Fitting a minibinder to cytochrome c556

The surface our binder covers on cytochrome c556, from Betaproteobacteria, is mostly helical, with aromatic and aliphatic patches set among lysines and small polar side chains. None of these binders has been made or assayed: structures and outcomes alike are computed.

Target sequence: MKLKHLILAAIAPTLVAGTGLAYAQFKKPEDAIKYRQSAFTVMANSFGKIAAVVKGEAPFNKDEVAKNAAVVAMISTLPWQAFGPGTEGGNALPGVWSDNAKFKAAGEKMQLAVASLNTAAQSGDQEAIKKAFGAAGATCKGCHDDFKKK

Starting binder, 92 residues: DDDDIFYYAFYPFDGDDDDEGGGINGVSPETLAEAFELLLQLAAQVLPPSTLAKFRDEFEANADDDAARRRIMQELFDRFVTAYLEHRRRQQ

Predicted complex (target, then binder):
């Protein structure tokens, strides 16, 4: 009986069925930290591509904006499972755990805002996209100001 | 701090990086490698194993070429996004 059984427990994503706790089951705090940092990195990549369009630095392409908005919305559901008790670390301030209700509320605001951005992106209405993008960005700032190390 | 919310859009919440922003392009090489592994795991649901193996081999072959690794990551990301959206459409 060998170590390969341990590897199976942590890895399978639930993209098809939505997020499942099987992918959030972390053996060590370091694994949770890596997971949430990676999820935020991938989400920020898609969000940044939309930002470039809103700033006028890239041309508006409805299909590309819609693709990136859908990815942001999907990934926005993933990191929260990696902030369980005992996972203190990374660039997260202690308030994430000591004021967890406030942290969860900030995360829920962000998830709702990026879901609205996704709806706006599907419509192709550039003014709706700009407005929803600004609202989503404000939720990122709000959470960062309260819970992220400088 | 006249808040340009675009700054925060490029700034991962819990990223351990040099604060350059821009997601894949803005994180440290160590964080990039961890994000690449997560992306491979996500993409396994929607891309063939042979495609994922090619990306992994190419990424590993470029361990000393940071710019090449970021380009490989961006390409995998674009392939994942396209496949994920098509997969999701079929599930509706």
């Amino acid at each position: 009986m060998k170590l390969k059984h341990l590897i199976l427990a942590a890895i399978a994503p639930t993209l098809v069925a939505g997020t499942g706790l099987a992918y959030a089951q972390f053996k060590k705090p370091e694994d949770a930290i890596k997971y949430r940092q990676s999820a935020f990195t991938v989400m920020a990549n898609s969000f940044g591509k939309i930002a470039a369009v809103v700033k006028g630095e890239a041309p508006f392409n409805k299909d590309e904006v819609a693709k990136n908005a859908a990815v942001v919305a999907m990934i926005s559901t993933l990191p929260w499972q990696a902030f369980g008790p005992g996972t203190e670390g990374g660039n997260a301030l202690p308030g994430v755990w000591s004021d967890n209700a406030k942290f969860k509320a900030a995360g829920e605001k962000m998830q709702l805002a990026v879901a609205s951005l996704n709806t706006a992106a599907q419509s192709g209405d550039q003014e709706a996209i700009k407005k929803a993008f600004g609202a989503a960005g404000a939720t990122c700032k709000g959470c960062h100001d309260d819970f992220k190390k400088k | 701090d006249d808040d340009d919310i675009f700054y925060y859009a490029f700034y991962p919440f819990d990223g351990d990086d040099d604060d350059e922003g821009g997601g894949i392009n803005g994180v440290s090489p160590e964080t990039l490698a961890e994000a690449f592994e997560l992306l491979l795991q996500l993409a396994a649901q929607v891309l063939p194993p042979s495609t994922l193996a090619k990306f992994r081999d190419e990424f590993e072959a470029n361990a000393d070429d940071d710019a090449a690794r970021r380009r490989i990551m961006q390409e995998l990301f674009d392939r994942f996004v396209t496949a994920y959206l098509e997969h999701r459409r079929r599930q509706q």

Every edit is to the binder, and each mutant is built on the running best and compared with it.

Is Phe10→Gln an upgrade over the starting design? Prediction: no, it's a sideways move. Phe10, in helix 1, only grazes target Gly48 and Lys55, so there may be little to lose, though the mutant cannot be placed reliably.

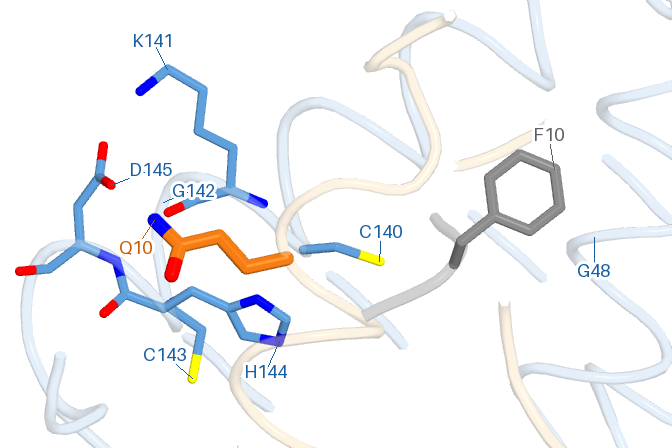
Phe10→Gln overlaid on the earlier pose near target Gly48, Lys141 and His144, with the old side chain gray, the new one orange and target residues blue. Dashes in these pictures mark polar contacts in a single prediction; a bond that most other predictions lack is treated as absent in the text.

Would Ala35→Gly with His87→Tyr hurt the binder's grip? Prediction: yes, it would weaken binding. Ala35 in helix 2 rests against target Ser38 and Thr41, while His87 in helix 4 has no lasting partner. Glycine may cost packing and helix stability, but the pose is uncertain and either edit could be responsible.

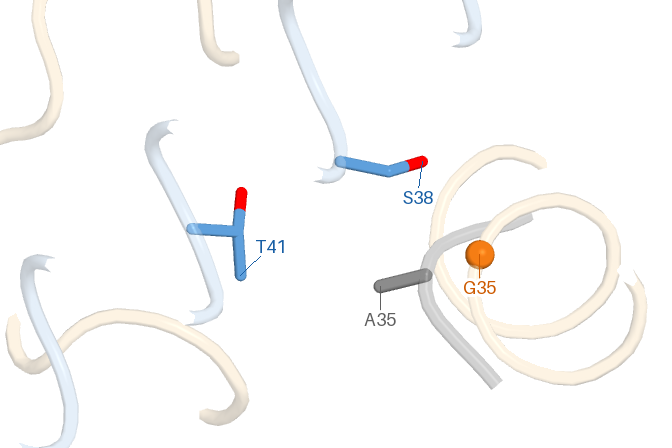
Ala35→Gly beside target Ser38 and Thr41.

Is Phe80→Ile affinity-enhancing, affinity-reducing or affinity-neutral? Prediction: affinity-reducing. Phe80 in helix 4 lies against target Met74. Aromatic rings pair well with methionine, and the shorter isoleucine may not reach it, although no dependable pose confirms this.

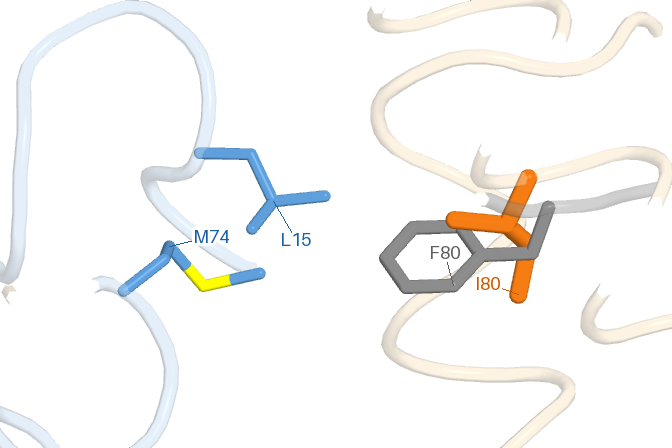
Phe80→Ile overlaid on the earlier pose, with target Leu15 and Met74.

Can you tell whether Phe10→Gln with Glu34→Asn damages the interface? Prediction: it likely benefits binding greatly, and this mutant becomes the running best. Gln10 has no stable contact. In helix 2, Asn34 gives up glutamate's salt bridge to target Lys34 but keeps the backbone hydrogen bond to Ser38. Binder Asp14 and Gly15 gain backbone bonds to target Asn91 and Lys148. Since Gln10 alone changes little, Asn34 probably makes the difference, at least in this pairing, though its own contacts don't say why.

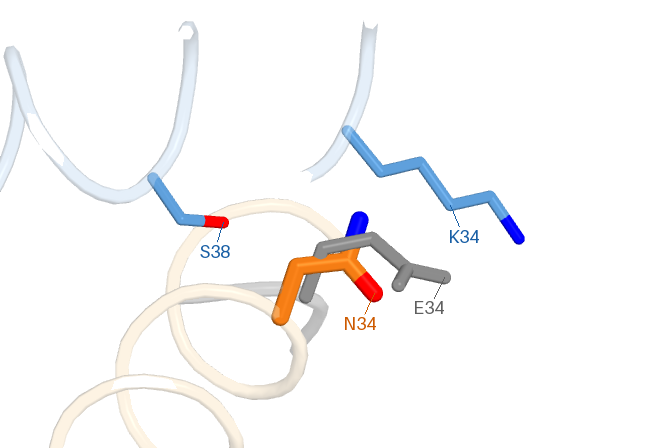
Glu34→Asn beside target Lys34 and Ser38.

Do Pro12→Gln, Asp14→Tyr and Leu42→Met together upgrade the running best? Prediction: no, it's a downgrade. In the loop after helix 1, Pro12 sits against target Phe40, Thr41 and Ala44, and Asp14 forms a salt bridge with target Arg36. Their replacements keep none of this, and the binder shifts. In helix 2, Met42 trades target Leu78 for Val42 and Ile75. The lost loop contacts are a plausible cause, but no edit is isolated.

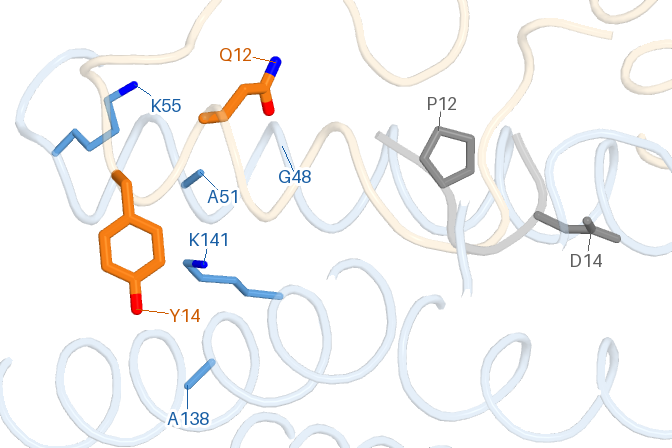
Asp14→Tyr and Pro12→Gln, the earlier binder overlaid on the mutant's pose, with target Gly48, Ala51 and Lys141.

Would Ile5→Met, Asp17→Lys and Phe77→Pro loosen the binder's hold? Prediction: yes, severely. Beforehand, Ile5 touches target Gly137, Asp17 pairs with target Lys148, and Phe77 covers target Val42 and Val71. The mutant has no trustworthy pose. Proline may disrupt helix 4, and lysine in the loop may turn attraction into repulsion.

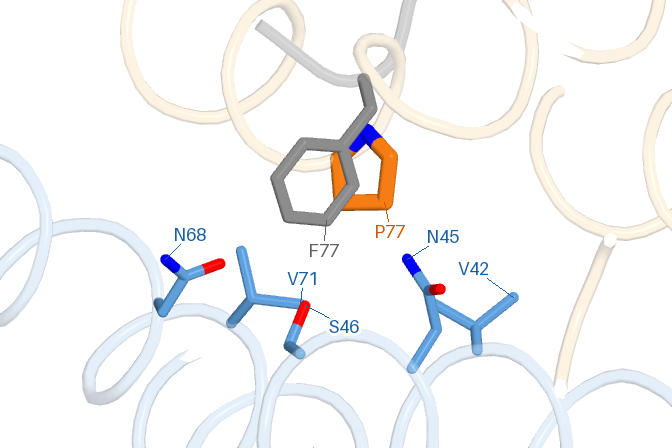
Phe77→Pro among target Val42, Asn45, Ser46 and Val71.

How would you categorise Phe77→Val: does it enhance affinity, reduce it or leave it alone? Prediction: strongly affinity-enhancing, so Val77 is carried forward. Where the ring presses on target Val42 and Val71, valine merely brushes Ser46 and Val71. Nearby, binder Gln74 gains a hydrogen bond to target Asn45, and binder Asp78 a salt bridge to target Lys67, though some loop contacts go. Perhaps a large hydrophobic ring keeps helix 4 from settling on this partly polar patch.

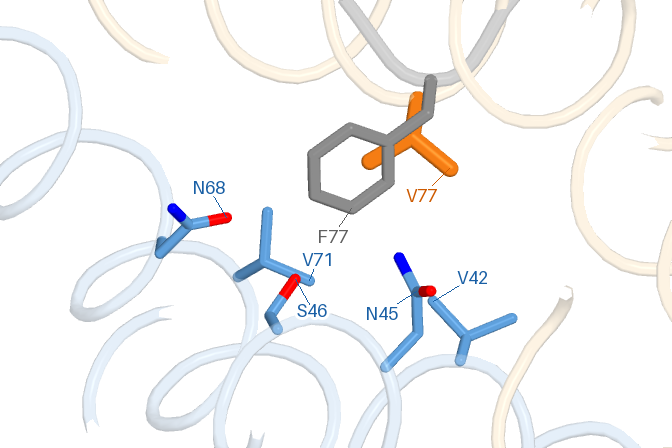
Phe77→Val among target Val42, Ser46 and Val71.

Does Leu42→Phe damage the interface? Prediction: yes, binding likely suffers badly. Both side chains reach from helix 2 to target Leu78, so the contacts don't explain the drop. The rigid ring may be too bulky here.

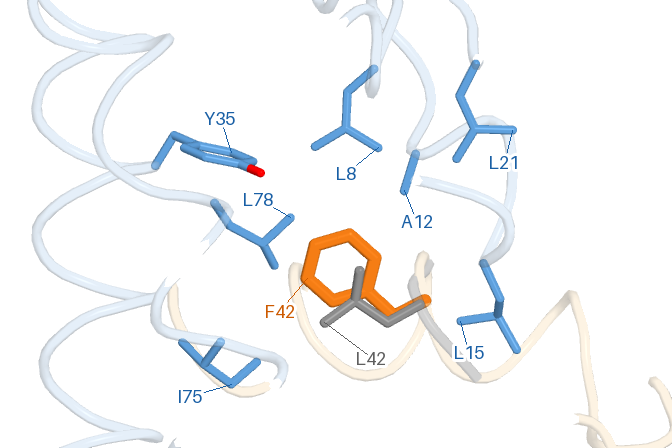
Leu42→Phe with target Leu15, Tyr35, Ile75 and Leu78.

Is the combination of Phe13→Lys, Leu38→Tyr and Val77→Tyr an upgrade? Prediction: no, it's a downgrade. The loop's Phe13 nestles among target Phe40, Phe83, Phe103, His144 and Phe147, whereas lysine finds no steady partner. Both tyrosines add contacts, with Tyr77 hydrogen-bonding to target Ser46 and Asn68, but the binder moves and helix 1 loses packing. Vacating the aromatic pocket plausibly outweighs the additions.

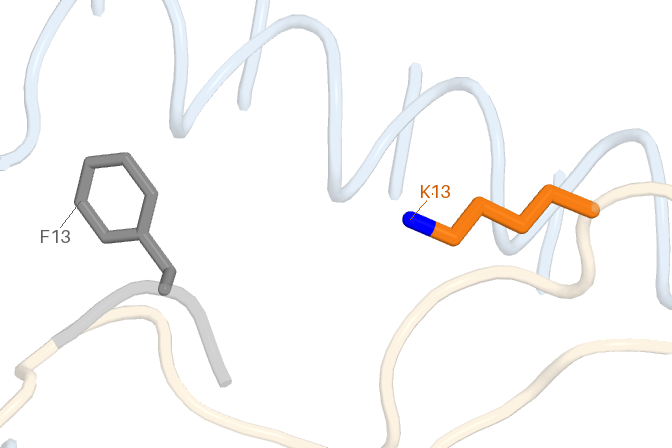
Phe13→Lys, the earlier binder overlaid on the mutant's pose, with no target residue near enough to draw.

Would Asp14→Asn, Val77→His and Arg88→Leu hurt the grip? Prediction: no, they would improve it, and all three join the running best. Asn14 loses the salt bridge to target Arg36, retaining only its contact with Phe40. His77 hydrogen-bonds to target Asn45 and Ser46, and Leu88 skims target Ala70, where arginine had no regular contact. As the pose shifts, binder Asp78 pairs with target Lys49. A compact polar ring seems to suit position 77, but the credit belongs to the set.

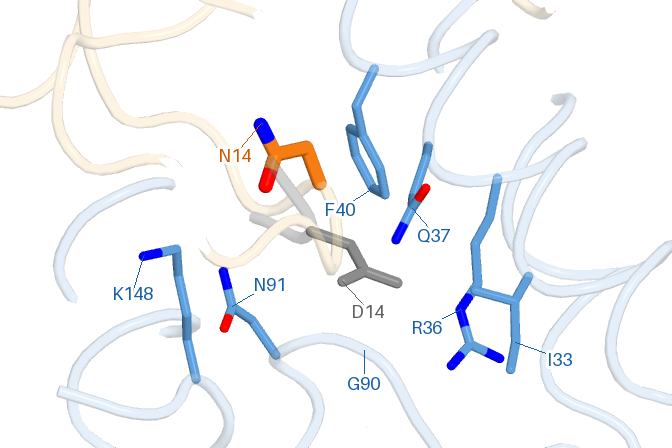
Asp14→Asn with target Arg36, Gln37, Phe40 and Asn91.

Taken together, are Ile5→Leu, Gln45→Leu and Leu85→Phe enhancing, reducing or neutral for affinity? Prediction: affinity-neutral, so the running best stands. In a shifted pose, Leu5 keeps target Gly134 but loses Phe133, Leu45 lets go of target Ile11, and Phe85 meets target Ala66 and Lys67 just as leucine does. The added hydrophobic surface finds no new partners.

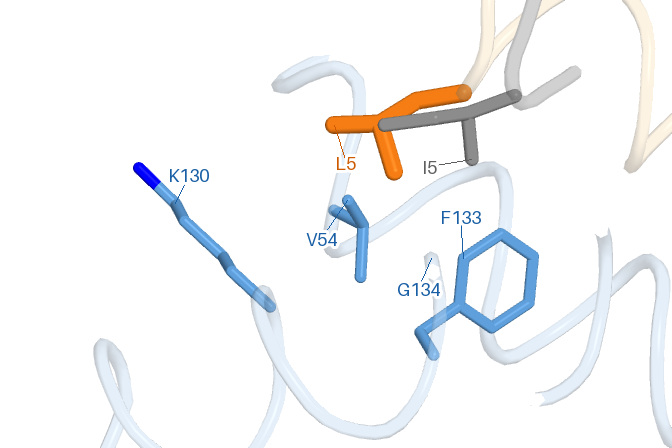
Ile5→Leu near target Val54, Phe133 and Gly134.

Can you tell whether Phe13→Trp harms the interface? Prediction: binding likely holds, without improving, so Phe13 stays. Tryptophan occupies much the same pocket, gaining target Ala92 while losing Phe103 and a backbone hydrogen bond to His144. With some movement of the binder, the pocket appears to accept either ring.

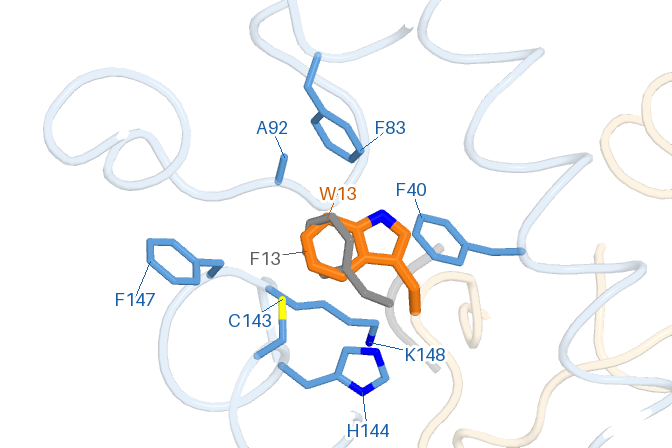
Phe13→Trp among target Phe40, Phe83, His144 and Phe147.

Do Gln45→Ile, Gln74→Val and Val81→Glu amount to an upgrade? Prediction: no, it's a sideways move, and none is kept. Ile45 leaves target Ile11, and Val74 forfeits hydrogen bonds to target Asn45 and Lys49. Glu81, in helix 4, preserves valine's packing while adding a salt bridge to target Lys49 and hydrogen bonds to Ser46 and Asn68. Gains and losses may cancel.

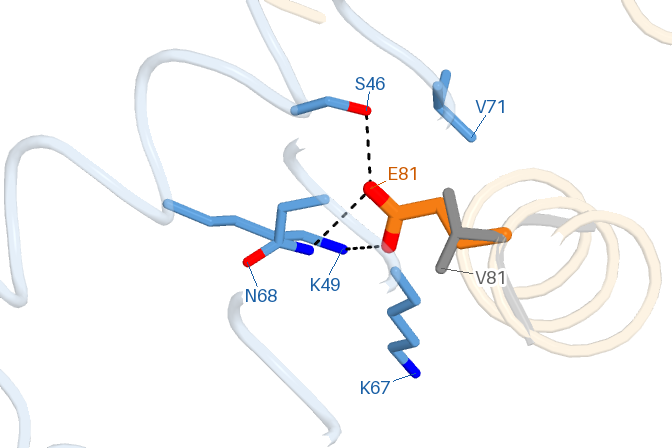
Val81→Glu with target Ser46, Lys49, Lys67 and Asn68.

Would Gln74→Leu with His77→Gly hurt the binder's grip? Prediction: yes, it would weaken binding. Hydrogen bonds from these positions to target Asn45, Ser46 and Lys49 disappear. Leu74 moves onto target Lys67 and Asn68, Gly77 scarcely reaches target Val71, and binder Asp78 loses its salt bridge to target Lys49. Dismantling this polar network probably lets helix 4 slide.

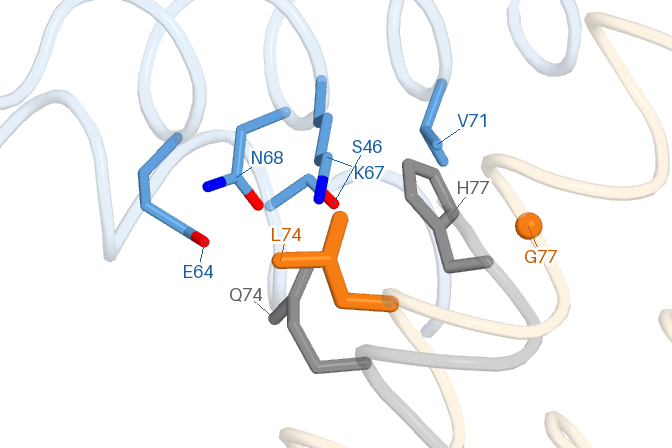
Gln74→Leu and His77→Gly, the earlier binder overlaid on the mutant's pose, with target Ser46, Lys67, Asn68 and Val71.

Which category fits Ala9→Phe with Ile24→Phe: enhancing, reducing or neutral? Prediction: affinity-neutral, and neither is kept. Position 9 in helix 1 exchanges target Phe47 for Cys140. In the loop, Phe24 spreads over target Thr41, Val42 and Asn45 but lacks isoleucine's backbone hydrogen bond. The larger rings seem to reposition the binder for no net gain.

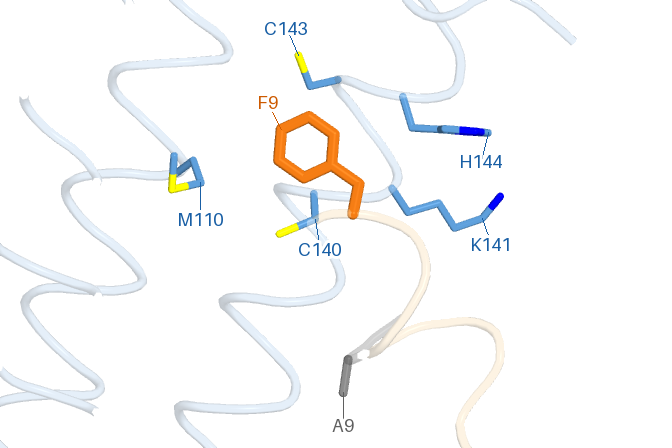
Ala9→Phe, the earlier binder overlaid on the mutant's pose, with target Met110, Cys140 and His144.

The best design overall carries Phe10→Gln, Asp14→Asn, Glu34→Asn, Phe77→His (by way of valine) and Arg88→Leu. Its interface is modelled with confidence, and it is predicted to bind far better than the start.

Final sequence: DDDDIFYYAQYPFNGDDDDEGGGINGVSPETLANAFELLLQLAAQVLPPSTLAKFRDEFEANADDDAARRRIMQELHDRFVTAYLEHLRRQQ

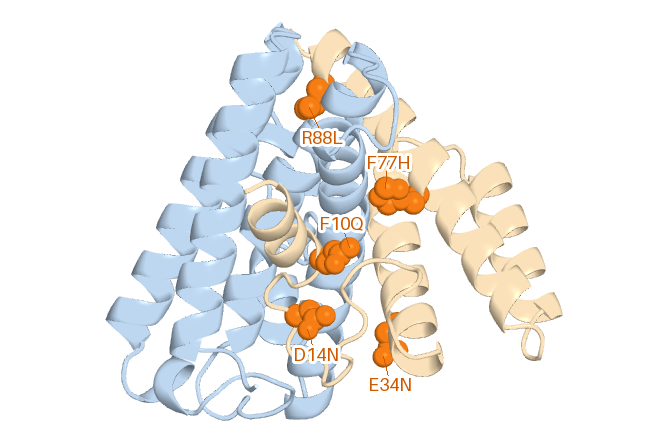
The whole final complex, target pale blue and binder pale orange, with side chains that differ from the start as orange spheres.

So what does this target want? The predictions favor an aromatic ring at binder position 13, phenylalanine or tryptophan, in the target's phenylalanine-rich pocket. Along binder helix 2 they favor asparagine over glutamate at 34, with Ala35 and Leu38 packed around target Ser38, and leucine at 42. Along binder helix 4 they favor Phe80 against target Met74, and a polar group of Gln74, His77 and Asp78 facing target Asn45, Ser46 and Lys49. Valine also does far better than phenylalanine at 77.

Single edits argue against phenylalanine at binder position 42 and isoleucine at 80. Combined edits warn, less directly, against lysine at 13, glycine at 35, and proline or glycine at 77. Nor is every salt bridge worth keeping: predicted binding improves in mutants that surrender those to target Lys34 and Arg36.